# Side-chain choices for a minibinder against phosphoglycerate kinase

How can a small helical protein cover a surface that mixes oily side chains with charged ones? This site, on a protein annotated as phosphoglycerate kinase from the Terrabacteria group, set aromatic and aliphatic residues among glutamates and arginines, many of them on loops. Burying nonpolar surface generally favors binding, whereas stripping water from a charge is costly unless a polar partner takes its place.

Target sequence: MTHLYLIRHAEALNAVQHRFGDLDLTPRGIRQAERLRDRLATGEIAADVLISSTLRRAYQTAEIIAPALGLPIIPDDEVQEMREGQAAGLSEEEFVARFGSPNFEQNLFQPVAPEGESWPEFMLRVGRALQRITHEYAGKTIVVVCHGGVIDGSFIYFFGLSSFSIPSVLFRTENTSITHWYYGTSFSRKHACWHLLSYNDTYHLRGME

Starting binder, 66 residues: RTREEREESQEHYRKLLRADMRKTAEASGGRLSRRETLRRAAGYSFFIFMMTDAAGDLQDVLAEVQ

Modelled complex:
């Protein structure tokens, strides 16, 4: 039996400044991560492995929660968000002025910006990372601190959806949310399969401003 | 988020969408319908959804303009 918990990083300056790039958590993001740490300190998740994206917002979130899990952080570049290329460092206004809107219906393989990723490239990277992680740590309880796009990629990967289309369904995962995948059998299935046990769980944020 | 913070985020995306629609219309020499201009201009929403907590705000703005 394998448990996979995907945690979206806490709020980062990207959201407040409307800017791409490898930026720090906000003060509110730190409080979110501390709420998550306090929740995890109750022993709710008996984690064996803690993996984090190497982007600052994810790694800083992992640093705050790691003491509650009692685990070292294993950095992993392959669970980073969709790579930004030349968009990195630009405000959203500068991005639109320079590159305009990509037309994904006409060019699915167009990267978000030069040197960045296209959607299919990003989904391939996520699928390969999830396959590697879940095989390497089979039978373990795995926590991965990552990003909204990676969690979206987990739905595409585990549900066997096409990576050759822009999603027509929106997933909403909040900062520090917990999404829980489980690999095992059930009374209704004779073969092991992946189960979505929980999605976008933000219980630790209740009552937070 | 506070109501003010949400409204400020939505206004940010209204401004971005209007700027992107102008750029798209200019690039086409004004040959596109408003609907086609909007459809092309809204393409970046997917990227913004991936990068920020703004997907709901952007979707609300897109619903306003149809």
């Amino acid at each position: 039996m394998t448990h996979l918990y995907l945690i979206r990083h806490a709020e980062a300056l990207n959201a407040v400044q409307h800017r791409f790039g490898d930026l720090d958590l906000t003060p509110r993001g730190i409080r979110q991560a501390e709420r998550l740490r306090d929740r995890l300190a109750t022993g709710e998740i008996a984690a064996d492995v803690l993996i984090s994206s190497t982007l600052r917002r994810a790694y800083q979130t992992a640093e705050i929660i790691a003491p509650a899990l009692g685990l070292p952080i294993i950095p992993d570049d392959e669970v980073q968000e969709m790579r930004e290329g030349q968009a990195a460092g630009l405000s959203e206004e500068e991005f639109v002025a320079r590159f305009g809107s990509p037309n994904f219906e006409q060019n699915l393989f167009q990267p978000v910006a030069p040197e960045g990723e296209s959607w299919p490239e990003f989904m391939l990277r996520v699928g390969r990372a999830l396959q590697r992680i879940t095989h390497e740590y089979a039978g373990k309880t795995i926590v991965v601190v990552c990003h909204g796009g990676v969690i979206d990629g987990s739905f595409i990967y585990f549900f066997g959806l096409s990576s050759f289309s822009i999603p027509s369904v929106l997933f909403r995962t909040e900062n520090t949310s917990i999404t829980h995948w489980y690999y095992g059998t059930s009374f209704s299935r004779k073969h092991a399969c992946w189960h979505l046990l929980s999605y976008n769980d933000t219980y630790h944020l209740r009552g937070m401003e | 988020r506070t109501r003010e913070e949400r409204e400020e985020s939505q206004e940010h995306y209204r401004k971005l969408l209007r700027a992107d629609m102008r750029k798209t219309a200019e690039a086409s020499g004004g040959r596109l319908s408003r609907r086609e201009t909007l459809r092309r201009a809204a393409g970046y929403s997917f990227f913004i959804f991936m990068m920020t907590d703004a997907a709901g705000d952007l979707q609300d703005v897109l619903a306003e303009v149809q």

All structures and effects on binding described here were computed, not measured. Each variant was made from the running best, initially the starting binder, and compared with it.

## His12Tyr and Lys23Arg

With His12Tyr and Lys23Arg, predicted binding held about steady. In the binder's first helix, Tyr12 did what histidine had done, resting against the target's His18 and hydrogen-bonding to its Glu92. Arg23 lost the lysine's hydrogen bond to the backbone of target Ala97 and only grazed nearby residues. Neither mutation was kept.

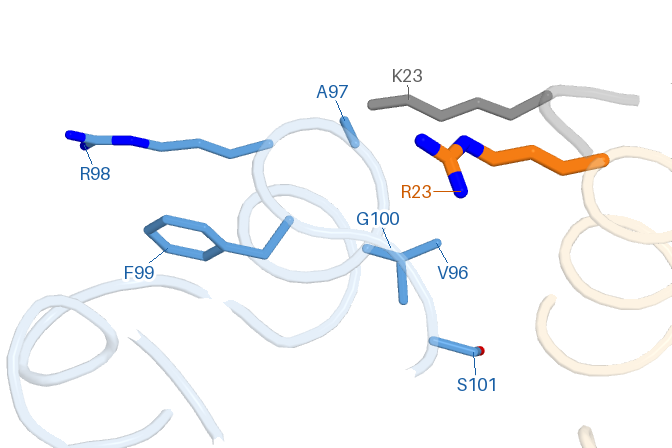
Lys23Arg beside target Val96 through Ser101, with the old side chain in gray, the new one in orange and target residues in blue. Throughout, dashed lines are the polar contacts of just the one model drawn; only those that persist from model to model count as bonds in the text.

## Leu16Lys

There was reason to expect that Leu16Lys made binding weaker. On the first helix, leucine had lain against the target's Glu92, Glu93 and Val96. Lysine might seem a natural partner for glutamates, but the variant could not be placed reliably, suggesting that nonpolar packing mattered more here. Leucine stayed.

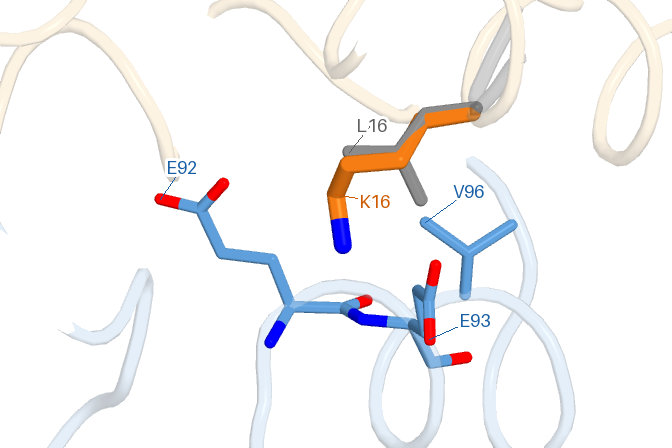
Leu16Lys laid onto the earlier design's pose, with target Glu92, Glu93 and Val96.

## Gly43Met

The Gly43Met mutation left predicted affinity about the same. Glycine, in the binder's second helix, had scarcely reached the target's Ser101 and Pro102, while methionine extended to its Glu105. Losses elsewhere, including a hydrogen bond from binder Asp20 to the backbone of target Ser101, may have offset that contact. The running best was unchanged.

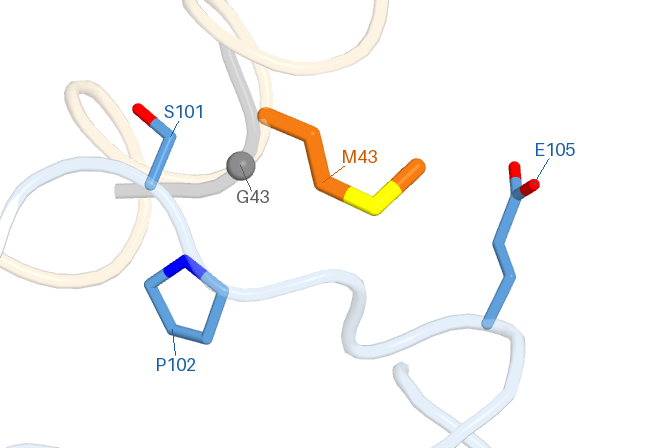
Gly43Met with target Ser101, Pro102 and Glu105.

## Met50Arg and Asp53Thr

When Met50Arg and Asp53Thr were modeled, the complex was about as stable as before. Second-helix Met50 had nestled against the target's Trp119, Phe122 and Gly149. Arginine instead formed a salt bridge with target Asp152 and a hydrogen bond to the backbone of target Phe171. In the following binder loop, Thr53 gave up aspartate's salt bridge to target Arg8. The pose shifted, and one ion pair may have compensated for the other. Neither mutation was retained.

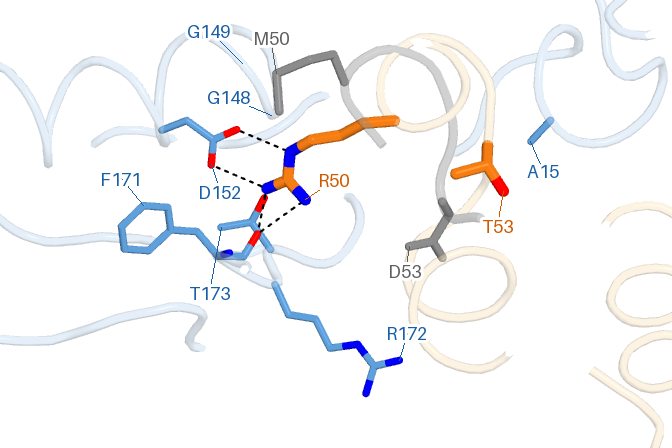
Met50Arg and Asp53Thr with target residues including Ala15, Gly149, Asp152 and Phe171.

## Met50Leu

For Met50Leu, the predicted outcome was essentially no change in affinity. The shorter, branched leucine kept contact with the target's Trp119 but not its Phe122 or Gly149. Binder Phe47 also reached that tryptophan, perhaps making up the difference. Methionine stayed.

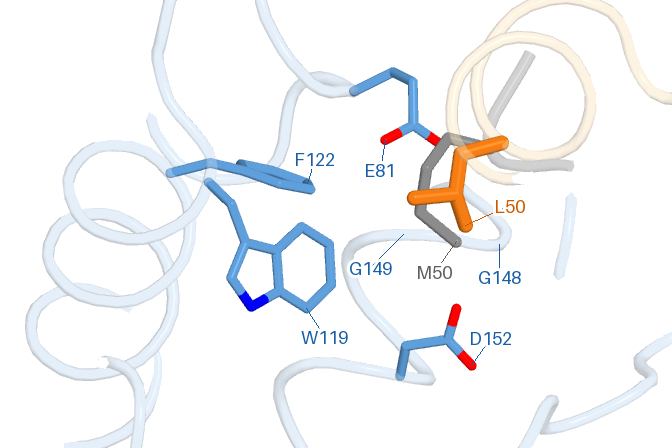
Met50Leu with target residues including Trp119, Phe122 and Gly149.

## Asp20Ala and Phe46Arg

With Asp20Ala and Phe46Arg, predicted binding improved greatly over the running best. First-helix Ala20 gave up aspartate's hydrogen bonds to target Ser101. On the second helix, Arg46 leaned on the target's Leu170, whereas phenylalanine had met its Trp119, Ile166 and Pro167.

These local changes did not readily explain the gain. However, binder Tyr44 gained contacts with target Gly100 and Pro102, so removing a carboxylate may have let the binder settle against that loop. Neither mutation was tested alone, and both were carried forward.

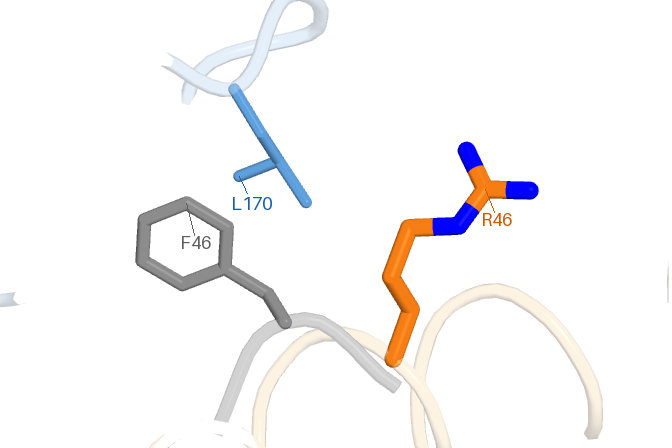
Phe46Arg beside target Leu170, with the old binder laid onto the new pose.

## Arg40Ala and Thr52Ser

Arg40Ala and Thr52Ser together were expected to weaken binding. Both lay in the second helix, where Arg40 had only brushed target Asn103 and alanine made no lasting contact. Thr52 had fitted against the target's Arg19, Phe20 and Glu92, with hydrogen bonds to Glu92 and the Ala15 backbone. Serine kept only the bond to Glu92. Losing threonine's methyl group was a plausible cause, though the pairing left this unproven. Both mutations were dropped.

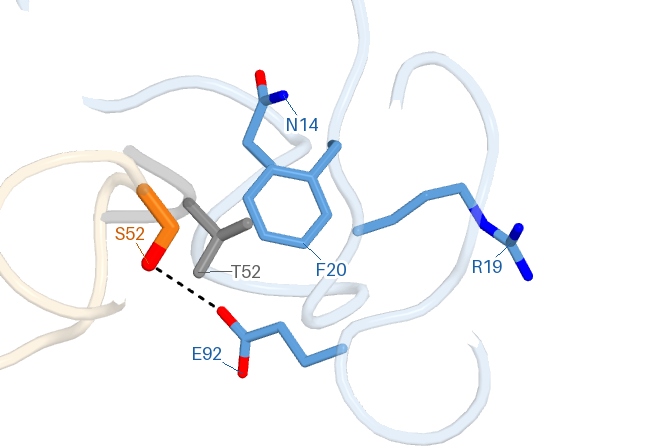
Thr52Ser with target Asn14, Arg19, Phe20 and Glu92.

## Gly43Leu and Asp53Gly

The Gly43Leu and Asp53Gly mutations boosted predicted affinity. Leu43 reached the target's Glu105 and Ile166, adding a nonpolar partner that methionine had missed in the earlier background. Gly53 surrendered a salt bridge to target Arg8 and a hydrogen bond to target Asn175. Better packing, a steadier helix or a more flexible loop could each have contributed. Both mutations entered the running best.

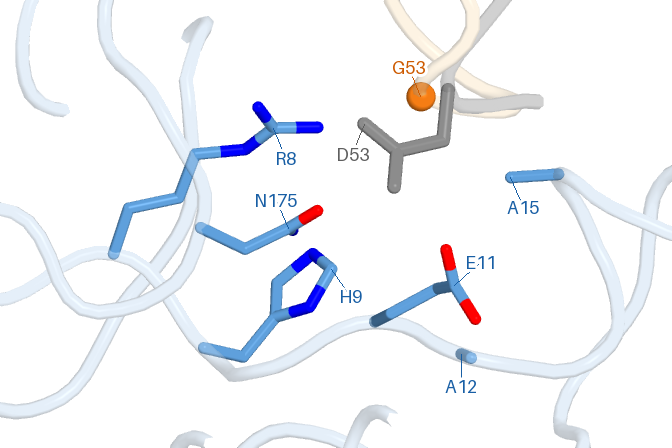
Asp53Gly with target residues including Arg8, Ala15 and Asn175.

## Leu16Lys and Met50Phe

When Leu16Lys and Met50Phe were modeled, the complex was strongly destabilized. Binder Leu16 had been touching target Glu92 and Glu93, and binder Met50 had been touching target Leu170. No trustworthy arrangement emerged for the variant. Because Leu16Lys alone had caused the same difficulty, phenylalanine's share could not be judged. Neither was kept.

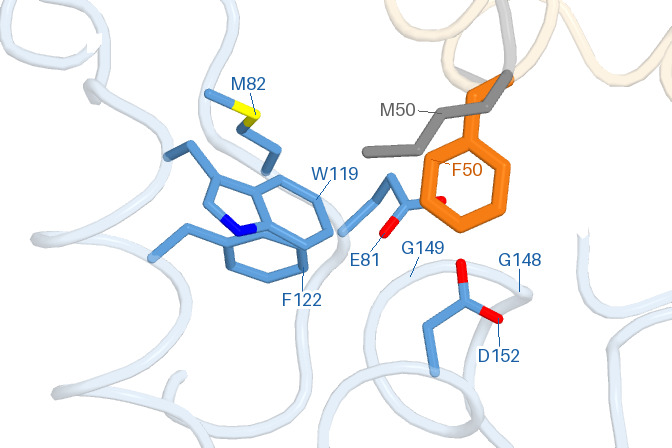
Met50Phe with target residues including Met82, Trp119 and Phe122.

## Arg1Ser

For Arg1Ser, the prediction was a loss of affinity. The binder's terminal arginine had only skimmed the target's Arg28 and Glu209, and serine found no stable partner, so direct contacts explained little. Elsewhere, binder Tyr13 lost its hydrogen bonds to target His18 and Glu92, hinting at an indirect effect. Arginine stayed.

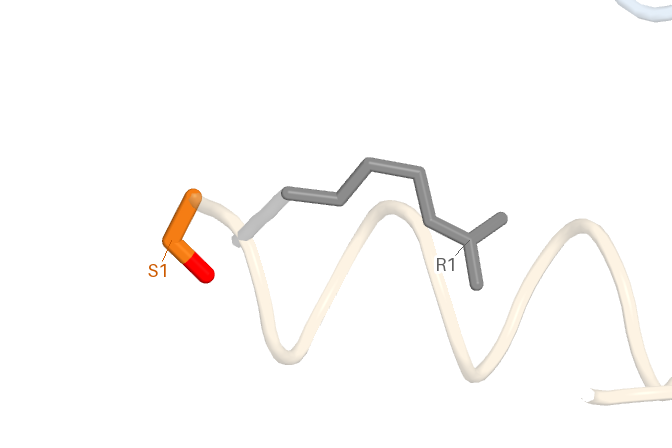
Arg1Ser with the old binder laid onto the new pose and no target residue near enough to draw.

## Phe47Asp

With Phe47Asp, predicted binding deteriorated. From the second helix, phenylalanine had sat among the target's Met82, Phe104, Val112, Trp119 and Ile166. Aspartate kept only a glancing contact with that isoleucine, which binder Leu43 also released. A small, charged group was probably a poor substitute for a ring in this hydrophobic cluster. Phenylalanine was retained.

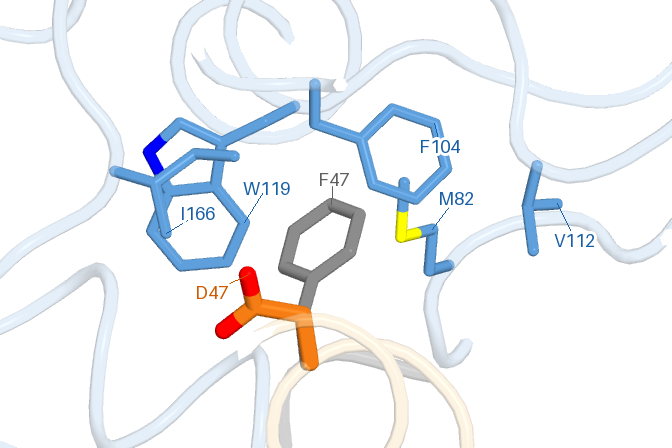
Phe47Asp with target Met82, Phe104, Val112, Trp119 and Ile166.

## Phe49Ile

Phe49Ile was expected to make binding neither appreciably stronger nor weaker. This second-helix phenylalanine had rested on the target's Phe20, Glu92 and Val96, whereas isoleucine hardly reached Glu92. Neighboring binder Ile48 took up contact with that glutamate. The ring appeared dispensable, but the running best remained as it was.

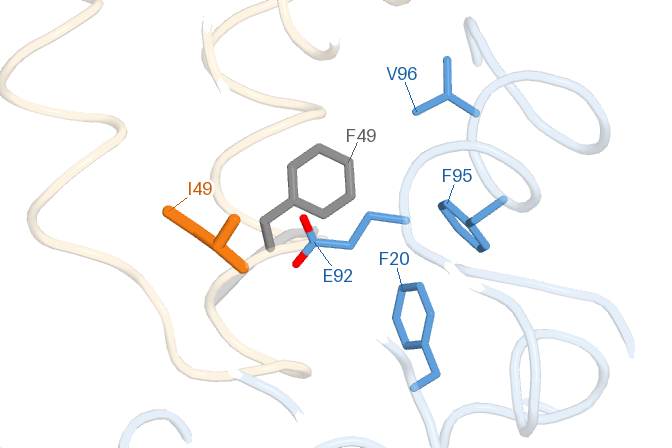
Phe49Ile with target Phe20, Glu92, Phe95 and Val96.

## Phe49Ala

The Phe49Ala mutation raised predicted affinity. Alanine kept none of the ring's contacts, while binder Ile48 gained target Glu92 and binder Met50 gained target Met82 and Gly149. Less bulk may have let these neighbors seat better, and alanine favors helices more than isoleucine does. Since isoleucine had produced similar rearrangements, contacts alone did not explain the difference. Ala49 was carried forward.

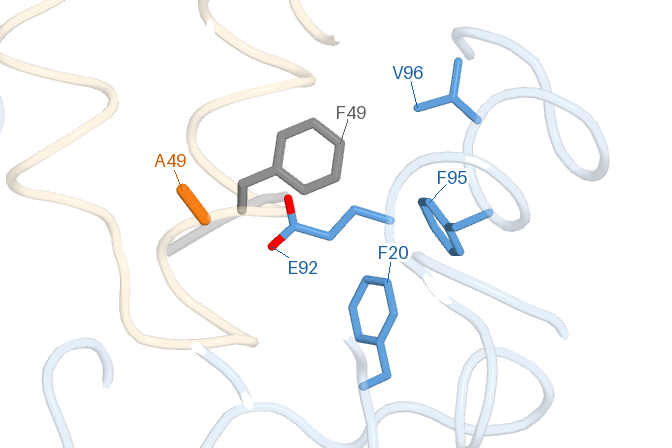
Phe49Ala with target Phe20, Glu92, Phe95 and Val96.

## Ala19Arg and Arg46Thr

When Ala19Arg and Arg46Thr were modeled, the stability of the complex was largely unaffected. First-helix Arg19 formed a salt bridge with target Glu93 and lay against target Val96, which alanine had only grazed. Thr46 largely withdrew from target Leu170. The effects may have canceled, or both may have been small, as exposed salt bridges often add little. Neither mutation was adopted.

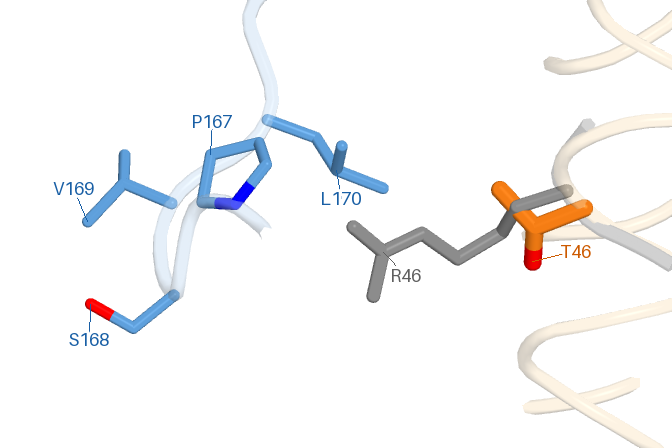
Arg46Thr with target Pro167, Ser168, Val169 and Leu170.

## Arg39Ala and Ser45Leu

For Arg39Ala with Ser45Leu, the predicted outcome was a gain of affinity. Ala39 lost a salt bridge to target Glu105, and Leu45 just brushed target Val96 where serine had made no steady contact. Elsewhere, binder Phe47 gained target Val112, binder Met50 gained target Phe122, and binder Lys23 hydrogen-bonded to the backbone of target Ala97. The pair may have stabilized or reseated the second helix, which carried both. They joined the running best.

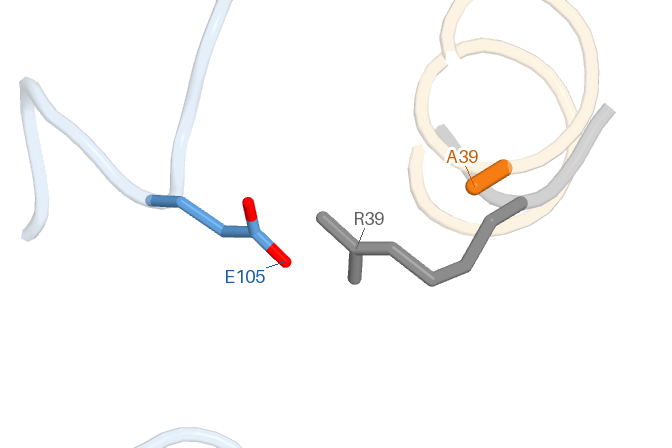
Arg39Ala with target Glu105.

## Thr52Tyr and Ala54Met

With Thr52Tyr and Ala54Met, predicted binding deteriorated sharply. Tyr52 reached the target's Phe20, Met82, Glu84 and Val112 but lost threonine's hydrogen bonds to its Ala15 and Glu92. On the third helix, Met54 met target Glu92, whereas alanine had touched target Ala15. The added bulk probably disrupted a close polar fit, although neither mutation could be blamed alone. Both were discarded.

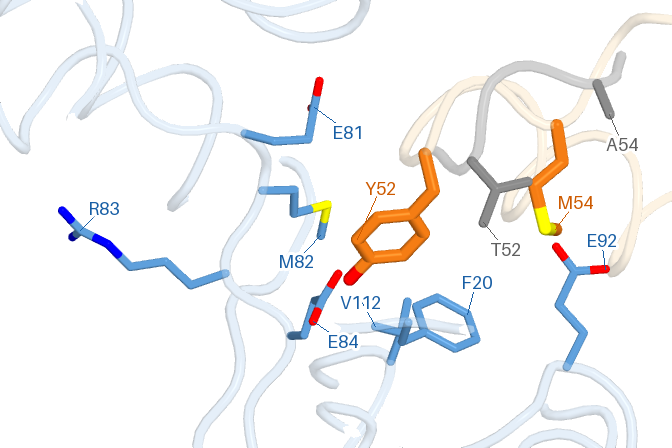
Thr52Tyr and Ala54Met near target Phe20, Met82, Glu84, Glu92 and Val112, with the old binder laid onto the new pose.

## The overall best design

The best design carried Asp20Ala, Arg39Ala, Gly43Leu, Ser45Leu, Phe46Arg, Phe49Ala and Asp53Gly. It was predicted to bind far better than the start, and its interface was modeled with confidence.

Final sequence: RTREEREESQEHYRKLLRAAMRKTAEASGGRLSRRETLARAALYLRFIAMMTGAAGDLQDVLAEVQ

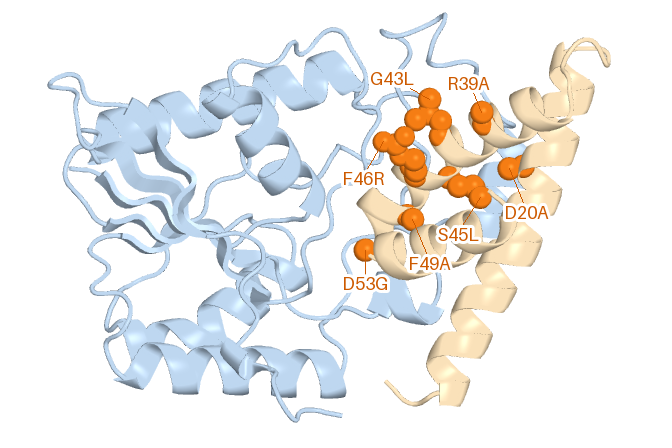
The whole final complex, with the target in pale blue, the binder in pale orange and side chains that differ from the start as orange spheres.

## What this target wants from a binder

The predictions favored a hydrophobic face on the binder's second helix, with aromatic Phe47 in the cluster around target Trp119. Binder Leu43, Tyr44, Ile48, Met50 and Met51 extended that face, although position 50 tolerated other side chains. At its end, the favored residue was the compact Thr52, which combined packing with hydrogen bonds to target Ala15 and Glu92. On the first helix, the predictions favored nonpolar Leu16, with His12 and Tyr13 supplying polar partners for target Glu92. They also preferred arginine to serine at binder position 1, for unclear reasons.

Elsewhere on the binder, small residues often fared well: alanine at 49 and, within paired mutations, alanine at 20 and 39 and glycine at 53. The predictions argued against lysine at 16, aspartate at 47 and added bulk at 52 and 54 together. Salt bridges were an unreliable guide, since variants that lost one could still gain predicted affinity while preserving the nonpolar core of the interface.